Scientist: The target is an archaeal diphthamide synthase domain-containing protein, or possibly one domain of it. The binder is a nanobody, and both chains are numbered sequentially, without an antibody numbering scheme.

Target: MRIAMISGGKDSIYAALLYGDIDLGVIFVYEFPRPSPHLLNIGKSIETLLLMGIPSIVIKLNKGREKIETIEALKKLGAKVIVAGDVYIDDHLRYMQSIADEIGAKLIEPLWSLDPVEVLYKEMEYGITTLFIGGISSLSSWIGKELSIDNVDDFIGYAKSIGIDPLGERGEYHTLVIYTPRHIQRLRYEIVRVDVFNDYLIARVI

Starting nanobody: QVQLQESGGGLVQAGGSLRLSCAASGNSKGLNLMGWYRQAPGKEREFVAAITEDGSTAYADSVKGRFTISRDNAKNTVYLQMNSLKPEDTAVYYCASNYSDYWGQGTQVTVSS

Predicted structure:
């Protein structure tokens, strides 16, 4: 089975689209050091995957057993290929590679070692529209805003001016994909609140 | 669309105080996050402070302890109380919401040394 590691965000979805032959998307839920924008909006992450025709499952991992339980779940699913959207953080790649090795699956990282700005342009040029659902407080003017090819230059300019990676690989922000060329329609949503947690902002959508 | 009107800027000596106001009008639904931004001549726009509808706040490190953001939801108004002002705080101050780009002309704050 060819499995995509998916959050509903732009990078994991783009990685899955580049690979093309995904049987199942898997969303792992576990305790993060801060509230996860994707976990708090999990229903919309599931919905956006359905709109692009990717079957998905959600698996809760127990604190302190995340890696072991990930391995067990992917073995039970018969994973032969694991696709992920890591770009340049070595610890993320090593973590994913160690899981794939233990399962005897092939790890595919279509975005690995690419230039982060080029990745963002390629995502937007592909036709991805994505919603900022979380970010550091200096990104507050973008929270609840959609990113697409129409405004990606404005965002890149702003991100560089405040000294952050425009791709957000270190968790500076998180997005929820609203549309891709594989979506049968745009994801409908309404922002119902914004929460603040230690200078990190999270938009809640229904 | 919401319309935002900034006021309260002016000239003040270093160490002084100012209070900025931002009145929201028009379609005010979805003012979940309001913020203050500033831009000095020849510099990039920077984040100053943000406040959620329920009153949770976030601040830039450069203004923590000196600036206080607050809101009056009944008046649809957001305030920025600026204390212990420094010449480095000199800028045009803009109010913005999470559903719109920065508004209009802003309000000029000038801190003399």
């Amino acid at each position: 089975m060819r499995i995509a590691m998916i959050s509903g965000g732009k990078d994991s979805i783009y990685a899955a689209l580049l690979y093309g032959d995904i049987d199942l998307g898997v969303i792992f839920v576990y305790e993060f050091p801060r509230p996860s924008p994707h976990l708090l909006n999990i229903g919309k992450s599931i919905e956006t995957l359905l709109l692009m025709g990717i079957p998905s499952i959600v698996i809760k991992l127990n604190k302190g057993r995340e890696k072991i339980e990930t391995i067990e779940a992917l073995k039970k699913l018969g994973a032969k290929v694991i696709v992920a959207g890591d770009v340049y953080i070595d610890d993320h790649l090593r973590y994913m590679q160690s899981i794939a090795d233990e399962i005897g699956a092939k790890l595919i990282e279509p975005l690995w070692s690419l230039d982060p700005v080029e990745v963002l342009y390629k995502e937007m040029e592909y036709g991805i529209t994505t919603l900022f659902i979380g970010g550091i407080s200096s990104l507050s003017s973008w929270i609840g805003k959609e990113l697409s090819i129409d405004n990606v230059d404005d965002f890149i300019g702003y991100a560089k001016s405040i000294g952050i990676d425009p791709l957000g690989e270190r968790g500076e922000y998180h997005t929820l994909v609203i549309y891709t060329p594989r979506h049968i329609q745009r994801l409908r949503y309404e922002i119902v609140r914004v929460d603040v947690f230690n200078d990190y902002l999270i938009a809640r959508v229904i | 669309q919401v319309q935002l009107q900034e006021s309260g800027g002016g000239l003040v000596q270093a160490g002084g105080s100012l209070r900025l106001s931002c009145a929201a009008s028009g379609n005010s639904k979805g003012l979940n996050l309001m913020g203050w931004y500033r831009q000095a001549p020849g510099k990039e726009r920077e984040f100053v402070a943000a406040i959620t509808e329920d009153g949770s706040t976030a601040y830039a490190d450069s203004v923590k302890g000196r600036f206080t953001i607050s809101r009056d939801n009944a008046k649809n108004t957001v305030y920025l109380q600026m204390n212990s002002l420094k010449p480095e705080d000199t800028a045009v101050y803009y109010c913005a919401s999470n559903y719109s780009d920065y508004w209009g002309q802003g309000t000029q704050v000038t801190v003399s040394s």

What is the site like?

Colleague: It includes a strand from Ile191 to Val196, a serine-rich loop and helix from Ser137 to Ser141, and nearby Lys145. All structures and outcomes here are computed, so experiments might show something different.

Scientist: Take the starting nanobody as the baseline. Its Asn32 in CDR1 rests against target Arg193 and Val194, while in CDR2, Ser56 meets Val196 and Tyr59 grazes Asp199. Would Asn32 to Arg, Ser56 to Thr and Tyr59 to Phe together be a step backward?

Colleague: Yes, predicted binding worsens greatly, and no reliable pose emerges. The new arginine might repel target Arg193, but the three effects cannot be separated.

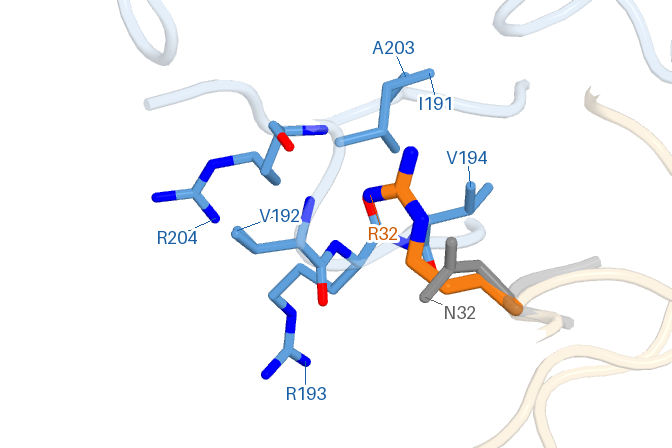
Asn32 to Arg, overlaid on the earlier pose near target Ile191 to Val194, with the old side chain gray, the new one orange and target residues blue. Here and below, any dashes link polar atoms that lie close in one sampled model; only those that persist from model to model count as bonds in the text.

Scientist: What is expected from changing only Tyr59, at the edge of target Asp199, to His?

Colleague: Binding is likely comparable, so the baseline stays. Histidine also just brushes Asp199, and framework Phe47 gains contact with target Ser140. This peripheral position probably contributes little with either ring.

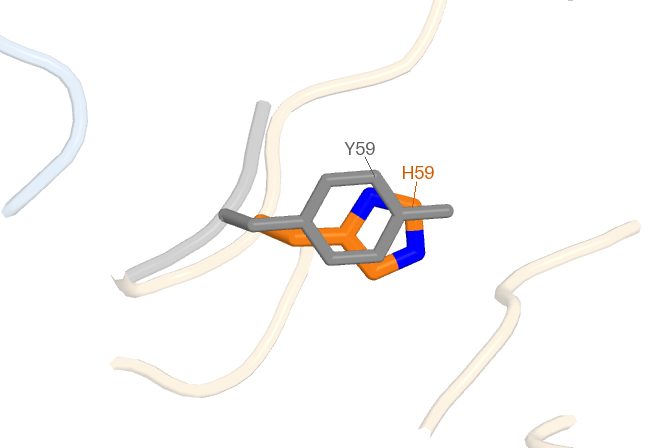
Tyr59 to His, with no target residue near enough to draw.

Scientist: Thr57 in CDR2 only skims target Val196. Should Thr57 to Leu be considered a downgrade?

Colleague: Yes, a large predicted downgrade, with no dependable placement on the target. So faint a contact does not explain that. Threonine's branched shape may help support the binder's own structure.

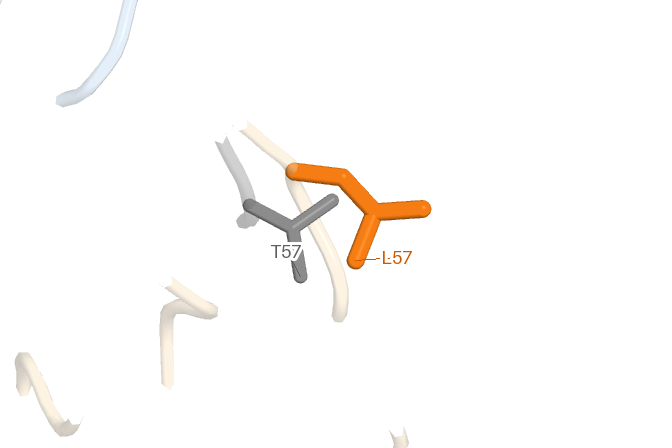
Thr57 to Leu, with no target residue within drawing range.

Scientist: Our Ser56 lies against target Val196. Would Ser56 to Glu on its own be a step backward?

Colleague: No, a predicted step forward, and it becomes the baseline. Glutamate keeps the packing and adds a hydrogen bond to the Val196 backbone. Reaching that strand seems to outweigh the like charge of nearby target Asp195.

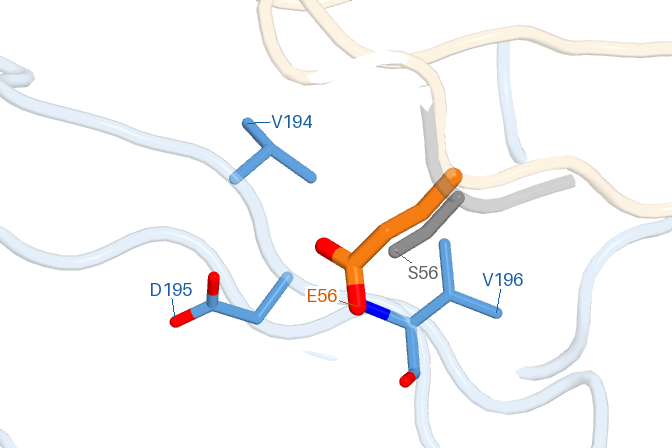
Ser56 to Glu beside target Val194, Asp195 and Val196.

Scientist: Leu33 in CDR1 sits against target Ser140 and Val194. What is the expected outcome of Leu33 to Trp?

Colleague: Binding is likely much impaired, and the binder finds no convincing pose. Leucine spans the two main parts of the site, where a rigid double ring may simply not fit.

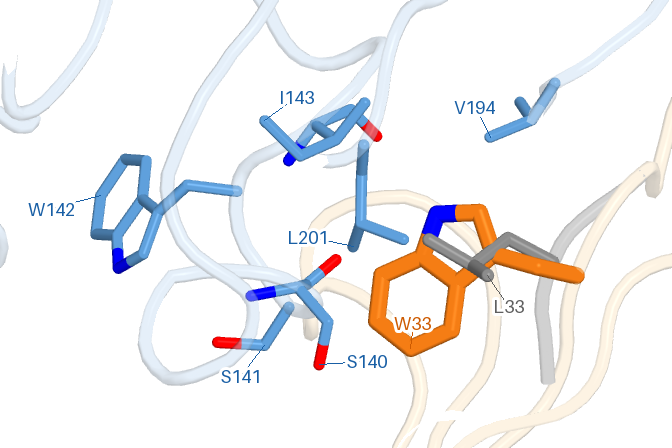
Leu33 to Trp, overlaid on the earlier pose among target Ser140 to Ile143, Val194 and Leu201.

Scientist: In CDR3, Ser97 has a glancing contact with target Lys145. Is Ser97 to Leu a downgrade?

Colleague: Yes, a predicted downgrade. Leucine makes no lasting target contact, although binder Tyr99 now presses against target Gly144 and Ile191. The extra bulk may shift the loop while adding nothing itself.

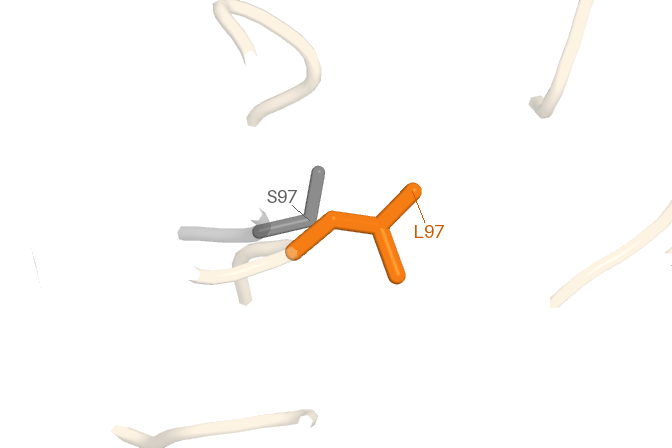
Ser97 to Leu, with no target residue close enough to show.

Scientist: Return to our Leu33, against target Ser140 and Val194. Would Leu33 to Phe set the binder back?

Colleague: Yes, modelled binding worsens sharply, with no trustworthy pose. Phenylalanine is hydrophobic like leucine, so shape is the likelier problem, as with tryptophan.

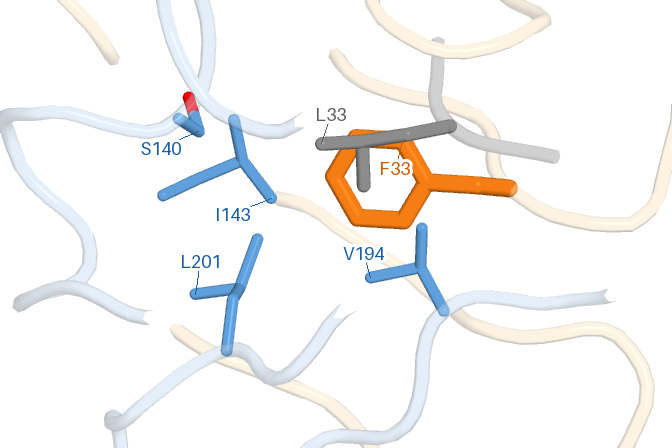
Leu33 to Phe near target Ser140, Ile143, Val194 and Leu201.

Scientist: Our Glu56 packs against target Val196 and bonds to its backbone, close to Asp195. What should we expect from Glu56 to Lys?

Colleague: Likely far weaker binding than the baseline, with no settled pose. Lysine might attract Asp195, but its side chain cannot accept a hydrogen bond as glutamate's can. That is a partial explanation at best, since serine held a pose without the bond.

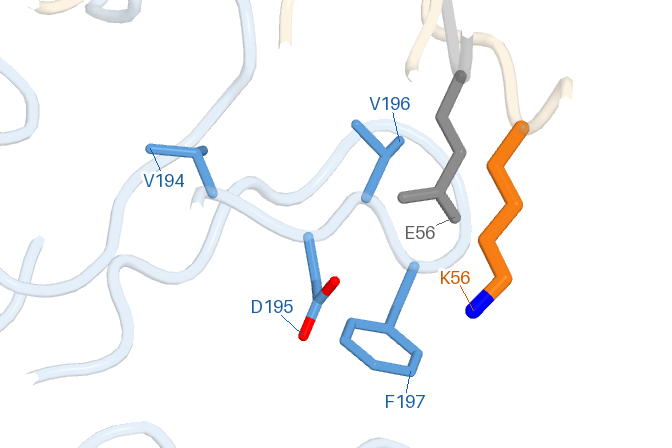
Glu56 to Lys alongside target Val194 to Phe197.

Scientist: Thr52 in CDR2 leans on target Val194. Does Thr52 to Ile count as a downgrade?

Colleague: Yes, a severe one in the predictions, leaving the pose uncertain. Isoleucine seems a natural partner for valine, but it is larger and lacks threonine's hydroxyl. Either difference could disturb the fit.

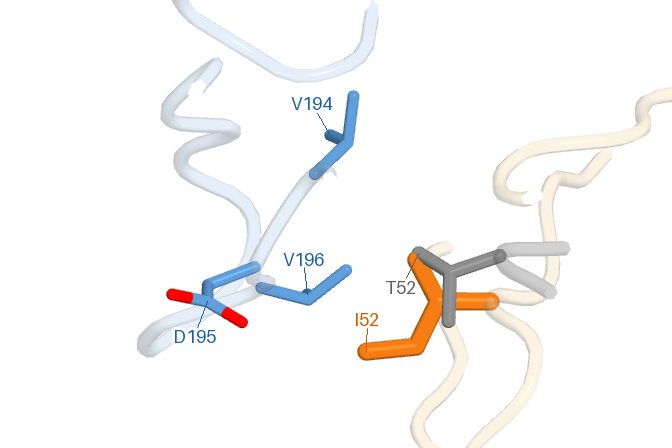
Thr52 to Ile next to target Val194, Asp195 and Val196.

Scientist: In CDR2, Asp54 forms a salt bridge with target Arg193 and Glu56 bonds to Val196. In CDR3, Ser100 has a backbone hydrogen bond to Lys145. Would combining Asp54 to Pro, Glu56 to Phe and Ser100 to Arg be a step backward?

Colleague: Yes, predicted binding falls steeply, and no credible pose remains. The variant removes two interacting carboxylates, constrains the loop and puts positive charge near target Lys145. Any of these could contribute.

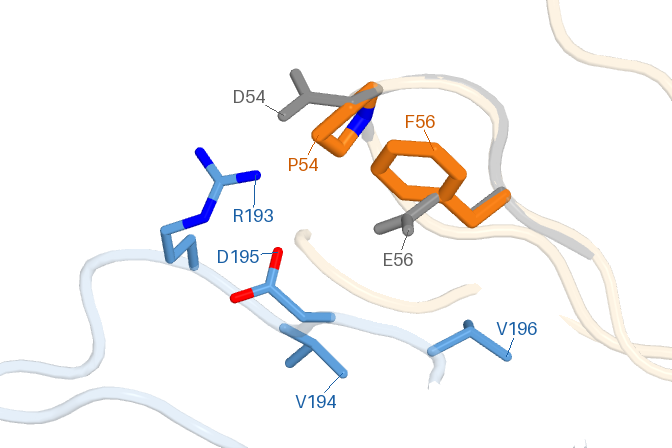
Glu56 to Phe and Asp54 to Pro, overlaid on the earlier pose by target Arg193 to Val196.

Scientist: Our Asn32 contacts target Arg193 and Val194, Glu56 bonds to Val196, and Tyr99 in CDR3 grazes Ile191. What is expected of Asn32 to Ala, Glu56 to Ser and Tyr99 to Phe together?

Colleague: Binding is likely much impaired, with no well-defined pose. Restoring serine undoes the earlier gain, but the starting nanobody held a pose with it. The other replacements probably contribute, perhaps because alanine covers less of the strand.

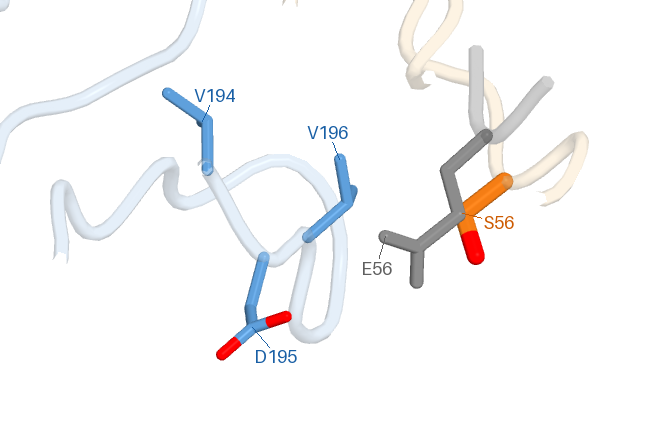
Glu56 to Ser near target Val194, Asp195 and Val196.

Scientist: Asp101 in CDR3 makes a salt bridge with target Lys145. Should we regard Asp101 to Glu as a downgrade?

Colleague: Yes, the predictions make it a downgrade. The bridge survives and binder Tyr99 settles against target Gly144 and Ile191, but binder Asn32 loses Arg193. The longer side chain may nudge the binder out of position.

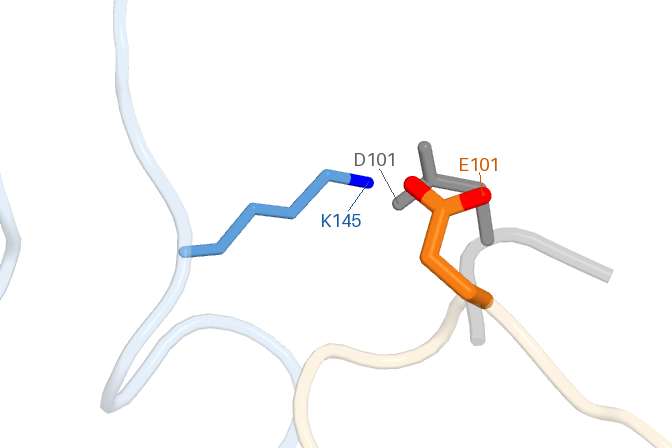
Asp101 to Glu with target Lys145.

Scientist: Our Asp54 pairs with target Arg193. Would Asp54 to Glu be a step backward?

Colleague: No, by prediction it is more like standing still, and we keep aspartate. Glutamate retains the salt bridge and also packs against Arg193. This flexible partner apparently accommodates either length.

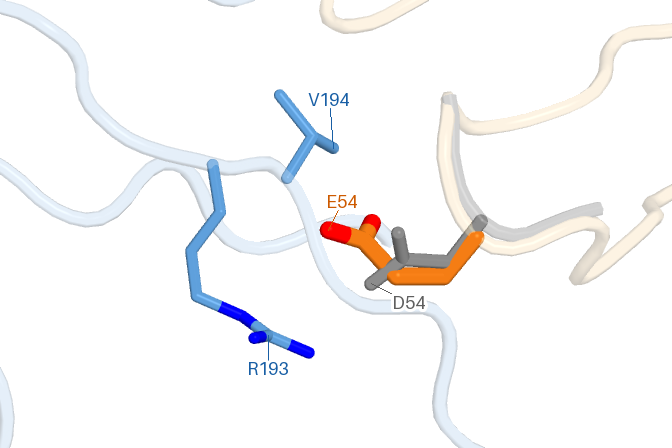
Asp54 to Glu beside target Arg193 and Val194.

Scientist: Our Leu33 meets target Ser140 and Val194. In CDR2, Ala50 brushes Ser140, and Ala58 brushes Ser137 and Asp199. What is the outlook for Leu33 to His, Ala50 to Tyr and Ala58 to Glu?

Colleague: Likely far poorer binding, with no reliable pose. Histidine is another ring at position 33, tyrosine could crowd target Ser140, and glutamate could repel Asp199. None can be singled out.

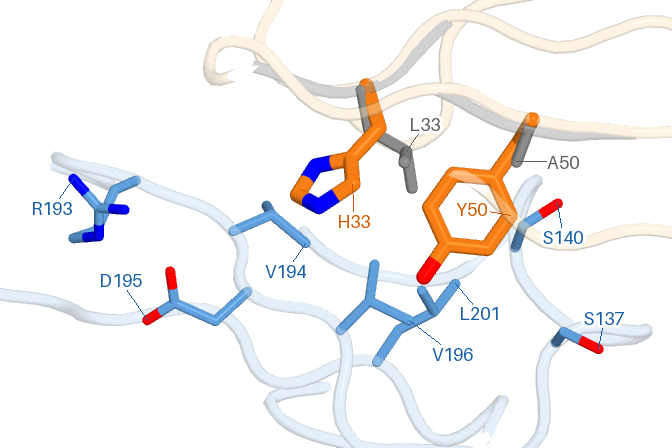
Leu33 to His and Ala50 to Tyr, overlaid on the earlier pose near target Ser137, Ser140, Arg193 to Val196 and Leu201.

Scientist: Gly30 in CDR1 has no consistent contact with the target. Is Gly30 to Arg a downgrade?

Colleague: No, a predicted upgrade, and it joins Glu56 in the baseline. Arginine hydrogen bonds to the backbone of target Val192, and binder Leu33 gains contact with Ile143, though the bridge from our Asp101 to Lys145 disappears. A further anchor on the strand plausibly explains the gain.

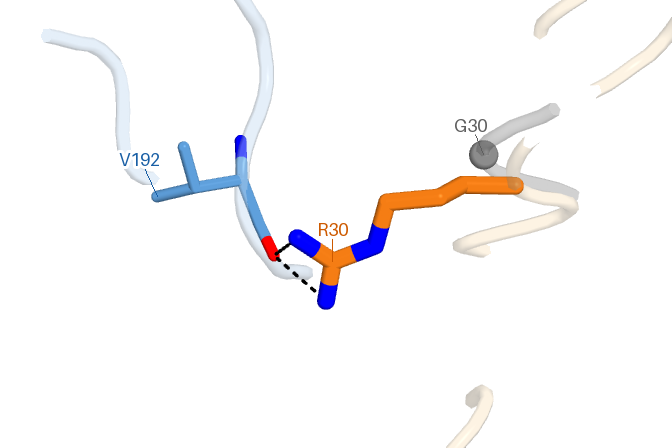
Gly30 to Arg with target Val192.

Scientist: Our Asn32 now rests on target Ile191, Arg193 and Val194. Would Asn32 to Leu be a step backward?

Colleague: No, predicted binding hardly moves, so the baseline keeps asparagine. Leucine covers Ile191, Val192 and Arg193. It may simply trade one patch of the strand for another.

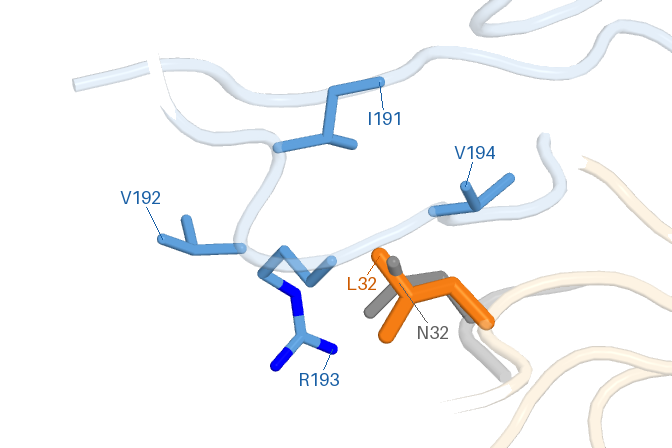
Asn32 to Leu along target Ile191 to Val194.

Scientist: With our Asn32 on that same strand, Asn98 in CDR3 skims target Ile143, Gly144, Lys145 and Ile191, and Tyr99 grazes Ile191. What is expected from Asn32 to Leu, Asn98 to Ser and Tyr99 to Val together?

Colleague: Binding is likely improved, and all three enter the baseline. Leu32 again covers target Ile191 to Arg193, Ser98 hydrogen bonds to the Ser140 backbone and contacts Ser141, and Val99 packs against Ile191. Our Asp101 regains its bridge to Lys145, while Leu33 loses Ser140, Ile143 and Leu201. Since Leu32 alone changed little, the smaller CDR3 side chains may let that loop sit closer, though their shares are unknown.

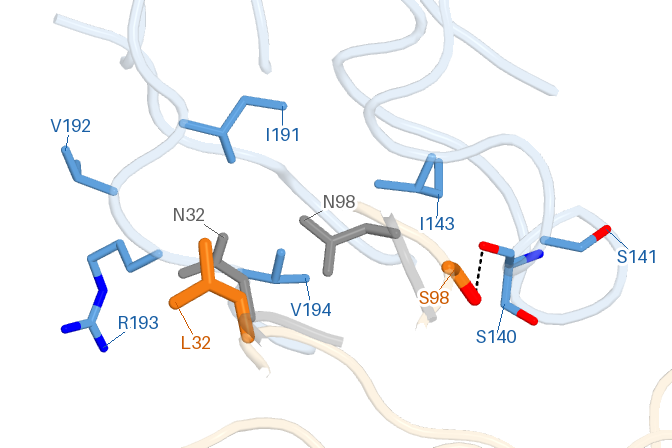
Asn32 to Leu and Asn98 to Ser near target Ser140, Ser141, Ile143 and Ile191 to Val194.

Scientist: Which design comes out best overall?

Colleague: That one, carrying Arg30, Leu32, Glu56, Ser98 and Val99. It is predicted to bind far better than the starting nanobody, with a confidently modelled interface.

Its sequence is: QVQLQESGGGLVQAGGSLRLSCAASGNSKRLLLMGWYRQAPGKEREFVAAITEDGETAYADSVKGRFTISRDNAKNTVYLQMNSLKPEDTAVYYCASSVSDYWGQGTQVTVSS

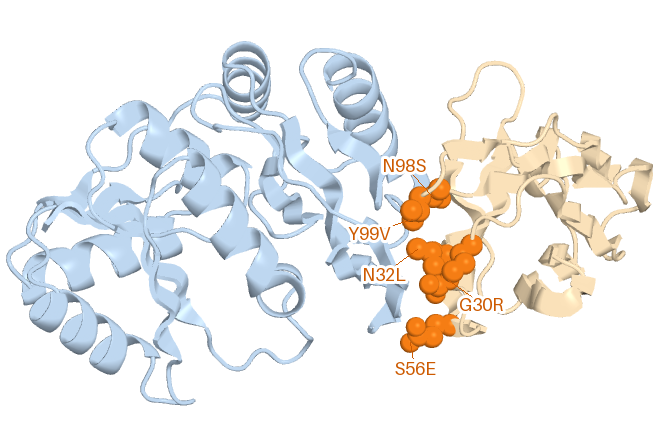
The whole final complex, with the target pale blue, the binder pale orange and side chains that differ from the start as orange spheres.

Scientist: So what does this target want from a binder?

Colleague: The predictions favor side chains that reach its backbone, with binder Arg30 bonding to Val192 and Glu56 to Val196. Between them, they favor moderate-sized residues along the strand: leucine or asparagine at binder position 32, leucine at 33 and threonine at 52. Either acid at 54 suits target Arg193, while aspartate at 101 is preferred for Lys145. In CDR3, Ser98 and Val99 are favored as a set with Leu32.

The modelled interface also rests on the binder's framework. Tyr37, Phe47 and Trp103 meet the serine-rich patch, Glu44 contacts target Ser161, and Lys64 pairs with Asp199, though no variant tests these positions.

The predictions argue against aromatic rings at binder position 33, lysine at 56, and larger hydrophobic side chains at 52, 57 or 97, even where the existing residue makes little contact with the target.